How do you grip a surface where charged and greasy side chains sit side by side? This site on a bacterial peroxiredoxin posed that problem. Its strands and neighboring helix offered hydrophobic surface to bury, but among those residues lay lysine and acidic groups, which give up their water reluctantly unless they find a polar partner.

Here is the target: MILGILVNSDKHLDDIVGLVKAAKDAGHGVKMFAMDDGTLLMEEICKQVGDGAEVAYCNHSAEPRGVKDVEGATSGSQYQNAVMVHDSDKVVVF

And here is the starting binder, a nanobody: QVQLVESGGGSVQAGGSLRLSCVASGDIFSRYTVGWFRQAPGKEREGVAALGSGGGTTYYADSVKGRFTVSLDNAKNTVYLQMNSLKPEDTALYYCAAAPPFLLGYLGPGEYDYWGQGTQVTVSA

This is the structural model for those sequences.
């Protein structure tokens, strides 16, 4: 199955990373989209999860927060969120 | 510009296995979606399997699900298509293709910008 993760706040780094690693260990795909304060976590999430998730973030949210050029993630828009929701069997929000 | 080279095609009897390889120029598989497509004579090109950027998601056509596996070896900058339990209807020219991440149709050939030259797979009854 594919698990979607919407990251909307900067409060849940350890829970998000733990969920991705658990999903990967269970053989599930993971898609992630970050927006608003969630964009502040992008660099650290990508470092810790590695190839465990396909990751995008809202550039409109990220740019004012000084987040750019995150290795391992796609700078995008609500379009990537829509793709994530379309592809995912379940979506969880942090 | 992305360049892709497929290899590993050949002839095999039904029930057999083959592993296709797709090697890319540069370190593209962390930033691109990779798809495997096939085209038999007289038929349209169809999506077989795809791997989301970074390897986080996989997609398969119903006709190959459970028999084919797509995987990534980052160290070799190579994507593989392991094809097991091959059938004569799997006979086709197989292509590796690349596209930006987060597609609406991972198995849709129209979503893909870069294509390899193809490698022939022939499965005898």
């Amino acid at each position: 199955m594919i698990l979607g993760i919407l990251v909307n706040s900067d409060k849940h780094l350890d829970d998000i990373v733990g969920l991705v690693k658990a999903a990967k260990d269970a053989g599930h795909g993971v898609k992630m989209f970050a927006m608003d304060d969630g964009t502040l976590l992008m660099e650290e999430i990508c470092k810790q999860v590695g190839d465990g998730a396909e990751v995008a973030y809202c550039n409109h949210s990220a740019e004012p927060r000084g987040v750019k050029d995150v290795e391992g993630a796609t700078s995008g828009s609500q379009y990537q969120n829509a793709v994530m929701v379309h592809d995912s069997d379940k979506v969880v929000v942090f | 510009q992305v360049q892709l080279v497929e290899s590993g095609g050949g002839s095999v009897q039904a029930g057999g296995s083959l592993r296709l390889s797709c090697v890319a120029s540069g370190d593209i598989f962390s930033r691109y979606t990779v798809g495997w497509f096939r085209q038999a004579p007289g038929k349209e090109r169809e999506g077989v399997a795809a791997l989301g950027s970074g390897g986080g998601t996989t997609y398969y056509a119903d006709s190959v699900k459970g028999r084919f596996t797509v995987s990534l070896d980052n160290a070799k900058n190579t994507v593989y298509l392991q094809m097991n339990s091959l059938k004569p209807e799997d006979t086709a020219l197989y292509y590796c293709a690349a596209a930006p991440p987060f597609l609406l149709g991972y198995l849709g050939p129209g979503e893909y910008d870069y294509w390899g030259q193809g490698t022939q797979v022939t499965v005898s009854a």

Numbering runs sequentially along each chain, rather than by an antibody scheme. Every structure and outcome you will meet was computed, and none was tested at the bench.

At the start, the binder's CDR2 lay against the target's strands around I2, V30, K31 and E54, while CDR3 reached toward the helix carrying target Y79, Q80 and V83. Each variant was compared with its parent, the best design up to that point.

## Positions 102 and 106

Our model suggested that F to L at position 102, with Y to K at position 106, greatly hindered recognition of the target. In CDR3, F102 had rested against target E54, V55, A56, Q80 and V83, and Y106 had hydrogen-bonded to target K31 and E54. The variant could not be placed reliably. Leucine offers less surface, and lysine might have repelled target K31, but the two effects could not be separated.

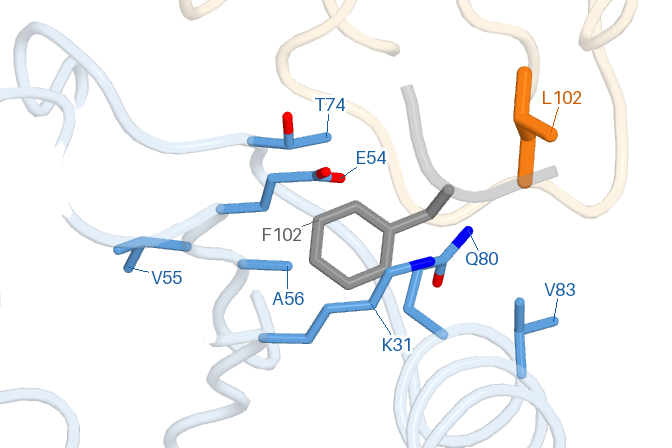
F to L at position 102 near target E54, A56 and V83, with the old side chain gray, the new one orange and target residues blue. The close-ups each come from a single predicted structure, whose polar contacts are dashed; the description keeps to bonds found in a majority of the models.

## Positions 29 and 57

Changing F to L at position 29 and T to P at position 57 was thought to leave the binder better able to bind. Position 29, in CDR1, had no lasting contact either way. In CDR2, proline gave up threonine's hydrogen bond to target E54, kept the packing on I2, G29 and K31, and added V30. Its compact, rigid ring plausibly suited this strand surface. Binder P101 also picked up target E54. This variant became the parent.

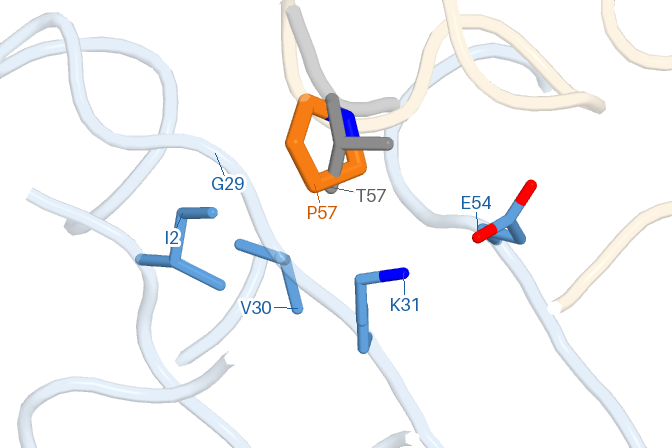
T to P at position 57, with target I2, G29, V30, K31 and E54.

## Positions 31 and 57

R to N at position 31, with P to I at position 57, was annotated as affinity-reducing in the prediction. The binder's R31 had only grazed target A73, and asparagine made no regular contact. Isoleucine lost proline's contact with target V30, and binder Y59 came away from target I2. Hydrophobicity alone, it seemed, might not replace proline's shape.

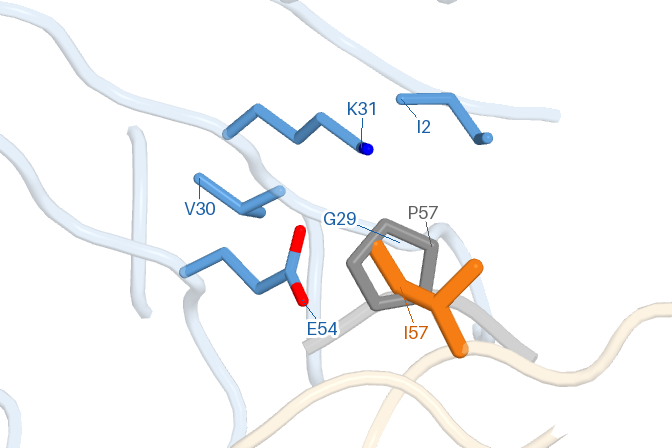
P to I at position 57, with target I2, G29, V30 and K31.

## Positions 59 and 102

With Y to D at position 59 and F to I at position 102, affinity was estimated to be far lower than the parent's. Y59, in CDR2, had packed on target I2 and hydrogen-bonded to K31. Both aromatic rings were now gone, and no trustworthy complex emerged. Aspartate near the acidic target D87 may have added to the trouble.

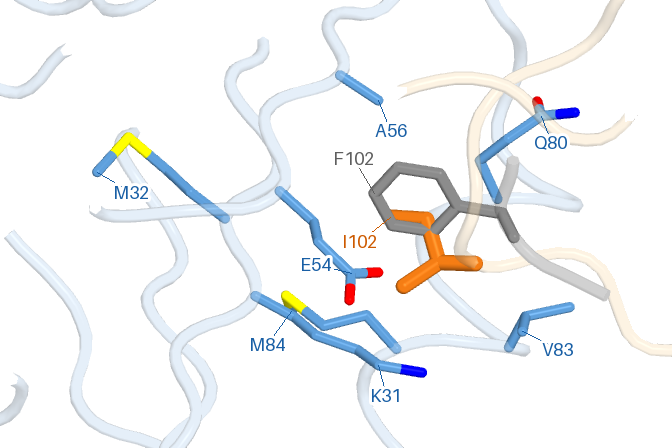
F to I at position 102, with target E54, A56, Q80 and V83.

## Positions 102 and 103

The computed verdict on F to I at position 102, with L to M at position 103, was sharply reduced binding. Again the model found no dependable arrangement. Because L103 had merely brushed target V83, suspicion fell on the loss of F102's broad contact between strand and helix.

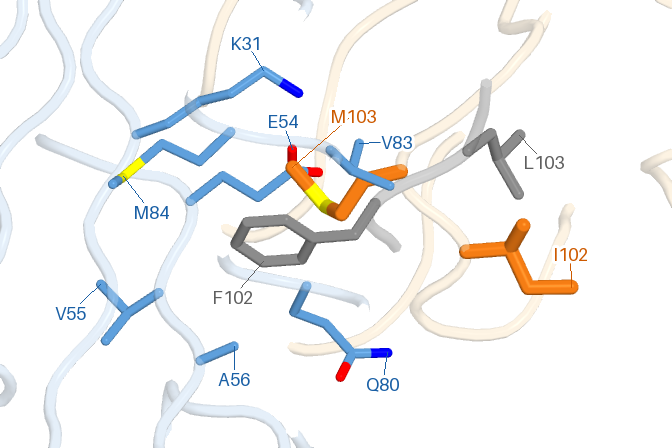
F to I at position 102 and L to M at position 103, laid onto the parent's pose near target E54, A56 and V83.

## Positions 54 and 102

In the modelled complex, G to M at position 54, with F to V at position 102, was a strongly affinity-reducing change. The binder's G54, in CDR2, had made backbone hydrogen bonds with target G52 and A53. The variant's placement was uncertain. Valine was probably too short to fill in for phenylalanine, though methionine might also have disturbed the loop.

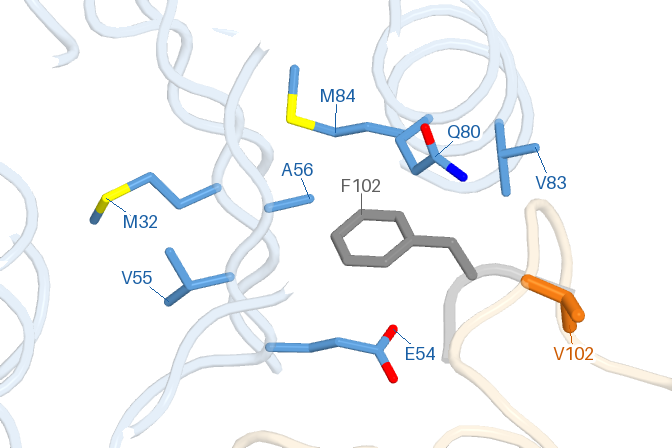
F to V at position 102, laid onto the parent's pose near target V55, A56 and V83.

## Positions 57 and 100

Our model suggested that P to T at position 57, with P to G at position 100, severely hindered recognition. Threonine recovered its hydrogen bond to target E54 but lost V30. Position 100 held no steady contact as either residue. Contacts alone hardly explained so large a drop, and removing prolines may have loosened both CDR2 and CDR3.

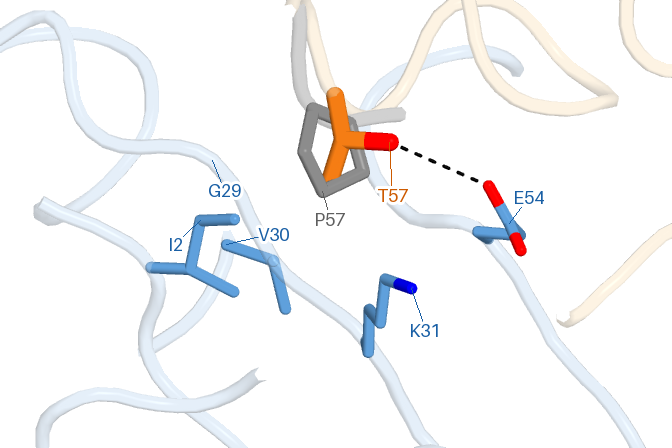
P to T at position 57, with target V30, K31 and E54.

## Positions 28 and 54

I to T at position 28, with G to H at position 54, was thought to leave the binder better able to bind. Position 28, in CDR1, stayed out of steady contact. Histidine kept the backbone bond to target A53, lost the one to G52, and packed against G72, while binder P101 left target T74. The ring may have helped by covering a loop that glycine could not reach. Both mutations were carried forward.

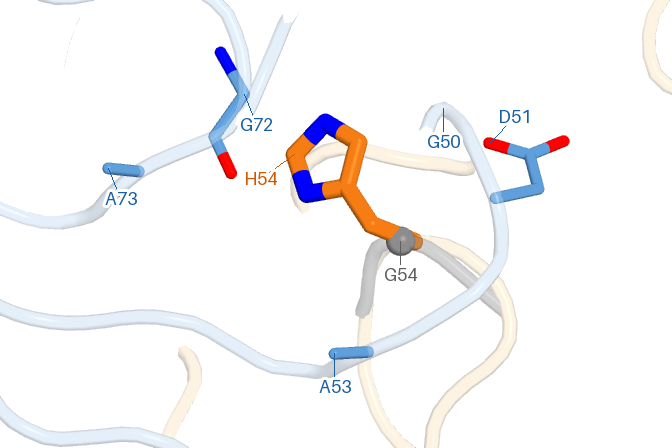
G to H at position 54, with target D51, A53 and G72.

## Positions 59 and 103

The predicted annotation for Y to L at position 59, with L to P at position 103, was roughly affinity-neutral. Leucine still packed on target I2 but lost tyrosine's hydrogen bonds to K31 and D87, and position 103 remained peripheral. Elsewhere, binder H54 bonded to the backbone of target G52, and F102 gained target K31. Those gains may have compensated, or the lost bonds may have been worth little. The parent stayed.

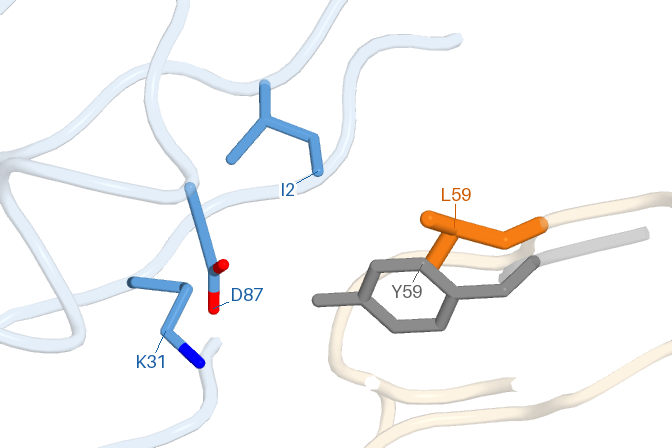
Y to L at position 59, with target I2, K31 and D87.

## Positions 52 and 59

With G to S at position 52 and Y to L at position 59, estimated affinity fell far below the parent's, and no convincing pose was found. Leucine at 59 had just been tolerated in different company, which pointed toward serine. The binder's G52 lay just within reach of target E54, perhaps leaving no room for a side chain.

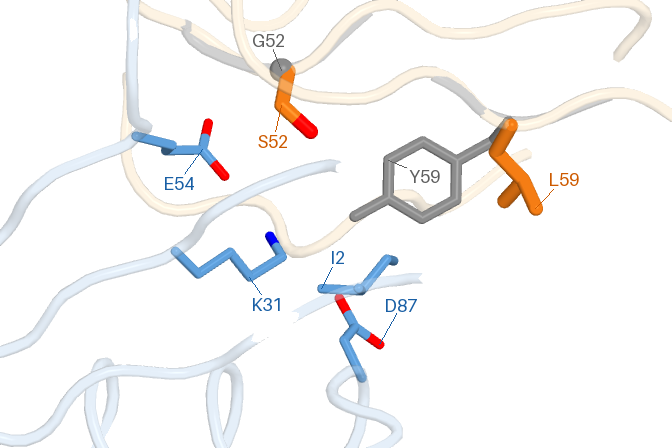
Y to L at position 59 and G to S at position 52, laid onto the parent's pose near target I2, K31, E54 and D87.

## Positions 106 and 108

The modelled verdict on Y to I at position 106, with G to K at position 108, was improved binding. Tyrosine's hydrogen bonds to target K31 and E54 disappeared, and neither new CDR3 residue made a lasting contact. Binder Y59 did gain packing on target D87, but the contacts left the improvement largely unexplained. This became the new parent.

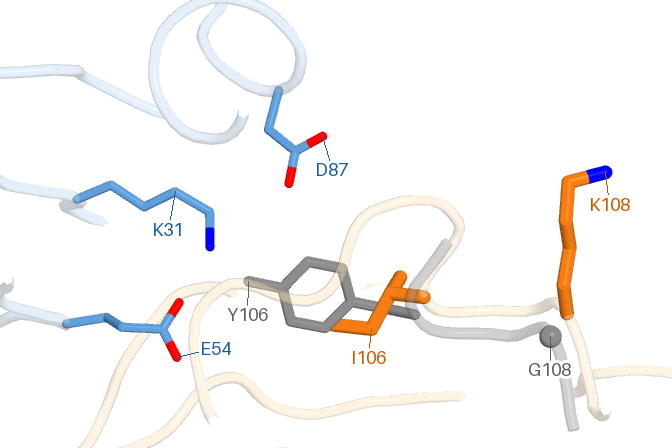
Y to I at position 106 and G to K at position 108, with target K31, E54 and D87.

## Positions 53 and 57

S to K at position 53, with P to V at position 57, was predicted to be a strongly affinity-reducing change. S53 had packed against target E54 and hydrogen-bonded to it through backbone and side chain. The variant had no reliable pose. Lysine's charge suits a glutamate, but its length probably did not suit these close quarters, and proline's fit was removed too.

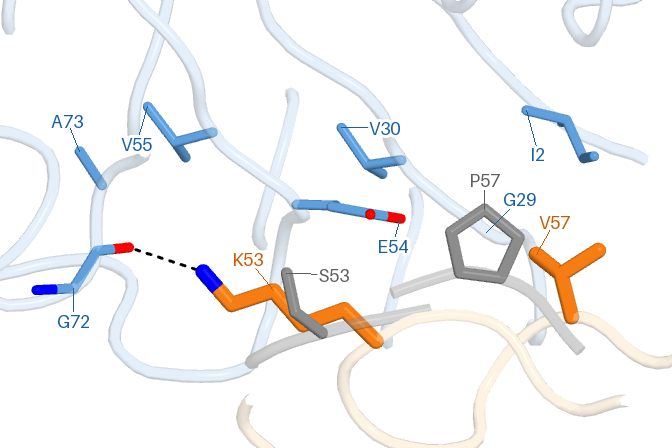
P to V at position 57 and S to K at position 53, with target I2, V30 and E54.

## Positions 56 and 104

Our model suggested that G to R at position 56, with L to F at position 104, greatly hindered recognition. Both made new contacts. Arginine bonded to the backbone of target H28, where glycine had skimmed K24, V30 and E54. Phenylalanine added target Y79, A82 and V83 to leucine's H86. But binder S53 lost its packing on target E54, and binder H54 lost its bonds to D51 and A53. The extra bulk may have pried CDR2 away.

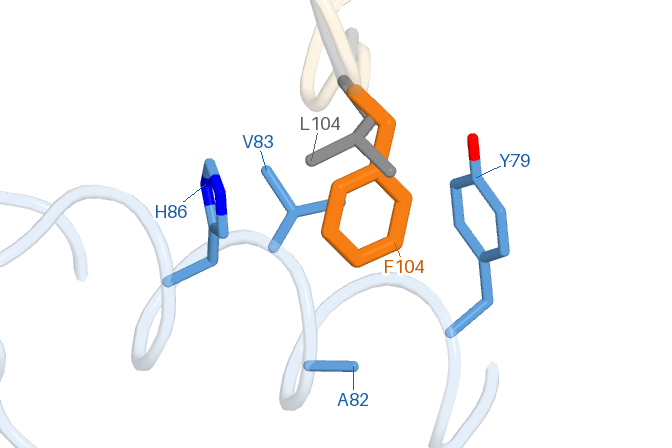
L to F at position 104, with target Y79, A82, V83 and H86.

## Positions 53 and 103

S to T at position 53, with L to M at position 103, was thought to leave the binder less able to bind. Threonine kept serine's contacts with target E54, and methionine, like leucine, only grazed V83. Although binder P101 regained target T74, H54 lost its bonds to target D51 and A53. Perhaps threonine's extra methyl had nudged its neighbor.

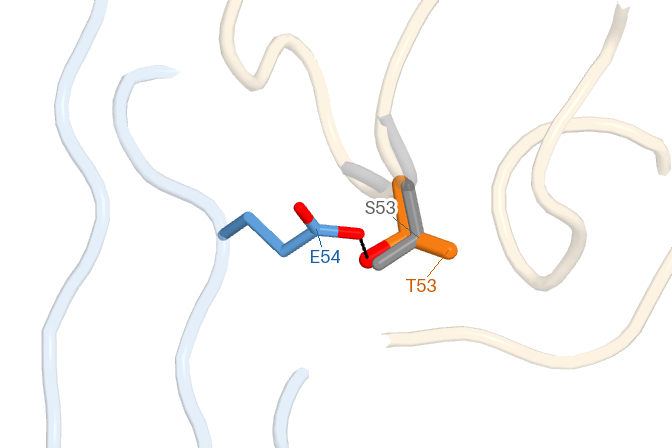
S to T at position 53, with target E54.

## Positions 53 and 59

S to G at position 53, with Y to D at position 59, was annotated by the model as strongly affinity-reducing. Glycine kept only the backbone bond to target E54, and aspartate lost tyrosine's hold on I2, K31 and D87. Binder H54 traded target D51 and A53 for the backbones of G52 and G72, and binder G55 lost target K24. Stripping both side chains apparently unsettled CDR2.

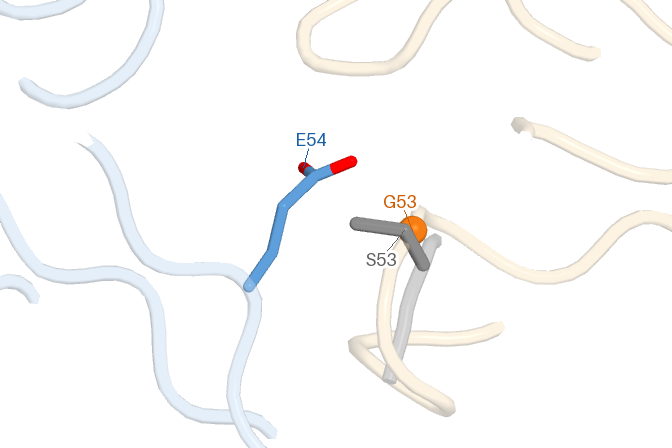
S to G at position 53, with target E54.

## Positions 102 and 104

With F to Y at position 102 and L to M at position 104, affinity was estimated to be far lower than the parent's. The binder shifted, neither new residue held a steady contact, and H54 lost its bond to target D51. Tyrosine adds only a hydroxyl, but that group may have found no room or partner in phenylalanine's niche.

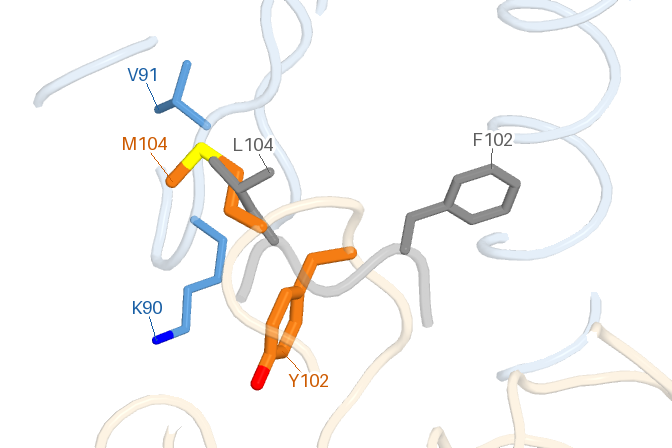
F to Y at position 102 and L to M at position 104, with the old binder laid onto the new pose near target K90 and V91.

## Positions 33 and 102

The computed verdict on T to K at position 33, with F to H at position 102, was greatly reduced binding. T33, in CDR1, had lightly touched target E54, and the variant could not be positioned with confidence. Histidine's smaller, polar ring was probably a poor match for target A56 and V83, though lysine might also have crowded the interface.

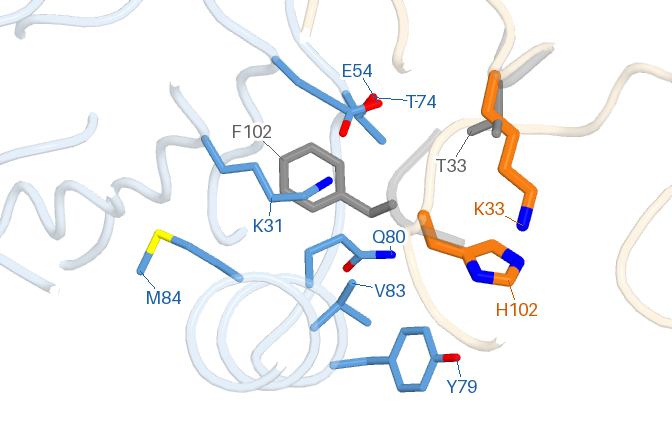
F to H at position 102 and T to K at position 33, laid onto the parent's pose near target E54, Q80 and V83.

## Positions 53 and 54

In the modelled complex, S to G at position 53, with H to D at position 54, was a strongly affinity-reducing change. No credible pose remained. Glycine removed the hydroxyl that had engaged target E54, and aspartate replaced histidine's hydrogen bond to target D51 with a likely repulsion.

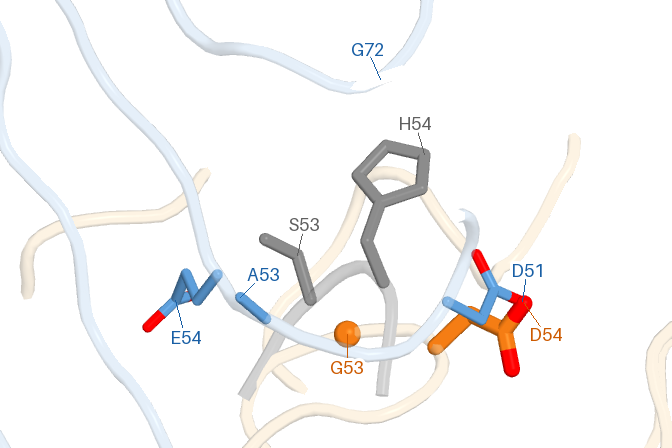
H to D at position 54 and S to G at position 53, laid onto the parent's pose near target D51, A53, E54 and G72.

## Positions 54 and 57

Our model suggested that H to I at position 54, with P to I at position 57, severely hindered recognition. Again the placement was unreliable. Isoleucine's side chain cannot hydrogen-bond to target D51 as histidine had, and isoleucine at 57 had already accompanied lost packing on V30. Either could have contributed.

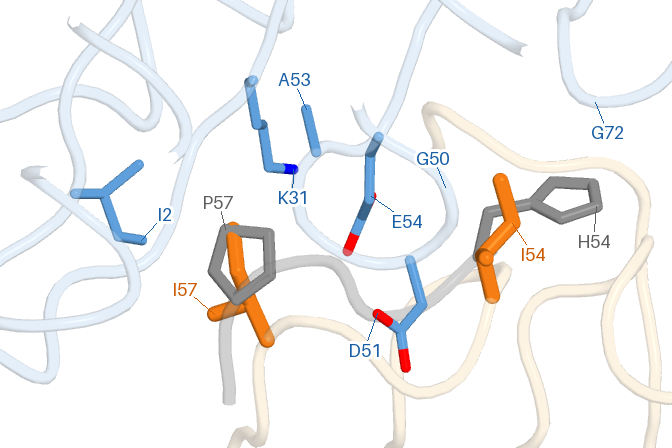
H to I at position 54 and P to I at position 57, with target I2, K31, D51 and G72.

## What the predictions favored

The best design carried T28, L29, H54, P57, I106 and K108. It was predicted to bind far better than the starting nanobody, with a confidently modelled interface.

Here is its sequence: QVQLVESGGGSVQAGGSLRLSCVASGDTLSRYTVGWFRQAPGKEREGVAALGSHGGPTYYADSVKGRFTVSLDNAKNTVYLQMNSLKPEDTALYYCAAAPPFLLGILKPGEYDYWGQGTQVTVSA

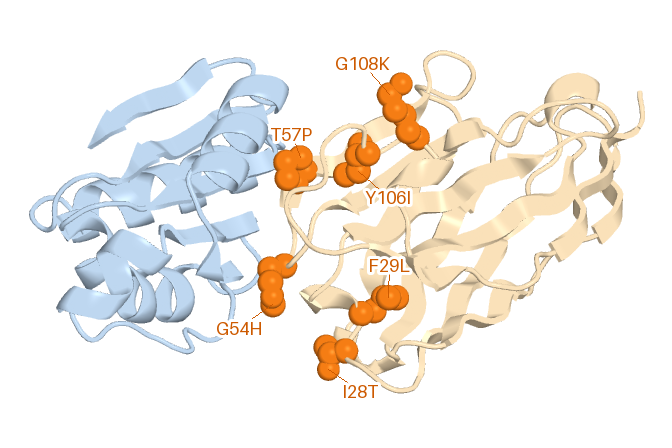
The whole final complex, with the target pale blue, the binder pale orange and side chains that differ from the start as orange spheres.

So what did this target want? Mutations always came in pairs, so these are inferences. The predictions favored phenylalanine at binder position 102, bridging target E54, V55 and A56 to Q80 and V83. Every variant that replaced it, whether with an aliphatic residue or another ring, fared far worse.

They also favored a closely fitted CDR2, with a small serine at 53 bonding to target E54, histidine at 54 meeting target D51, A53 and G72, and proline at 57 lying across target I2, G29, V30 and K31. At 59, tyrosine or leucine could cover target I2. Around the edges, binder R31 formed a salt bridge with target E71, G55 bonded to K24, framework N74 bonded to D51, and L104 rested on H86.

The predictions argued against aspartate at 54 or 59, beside the target's own acids, and against enlarging binder G52, S53 or G56. Nor did they reward contacts for their own sake: the design improved while giving up Y106's hydrogen bonds, and worsened when new contacts came at the expense of CDR2's fit.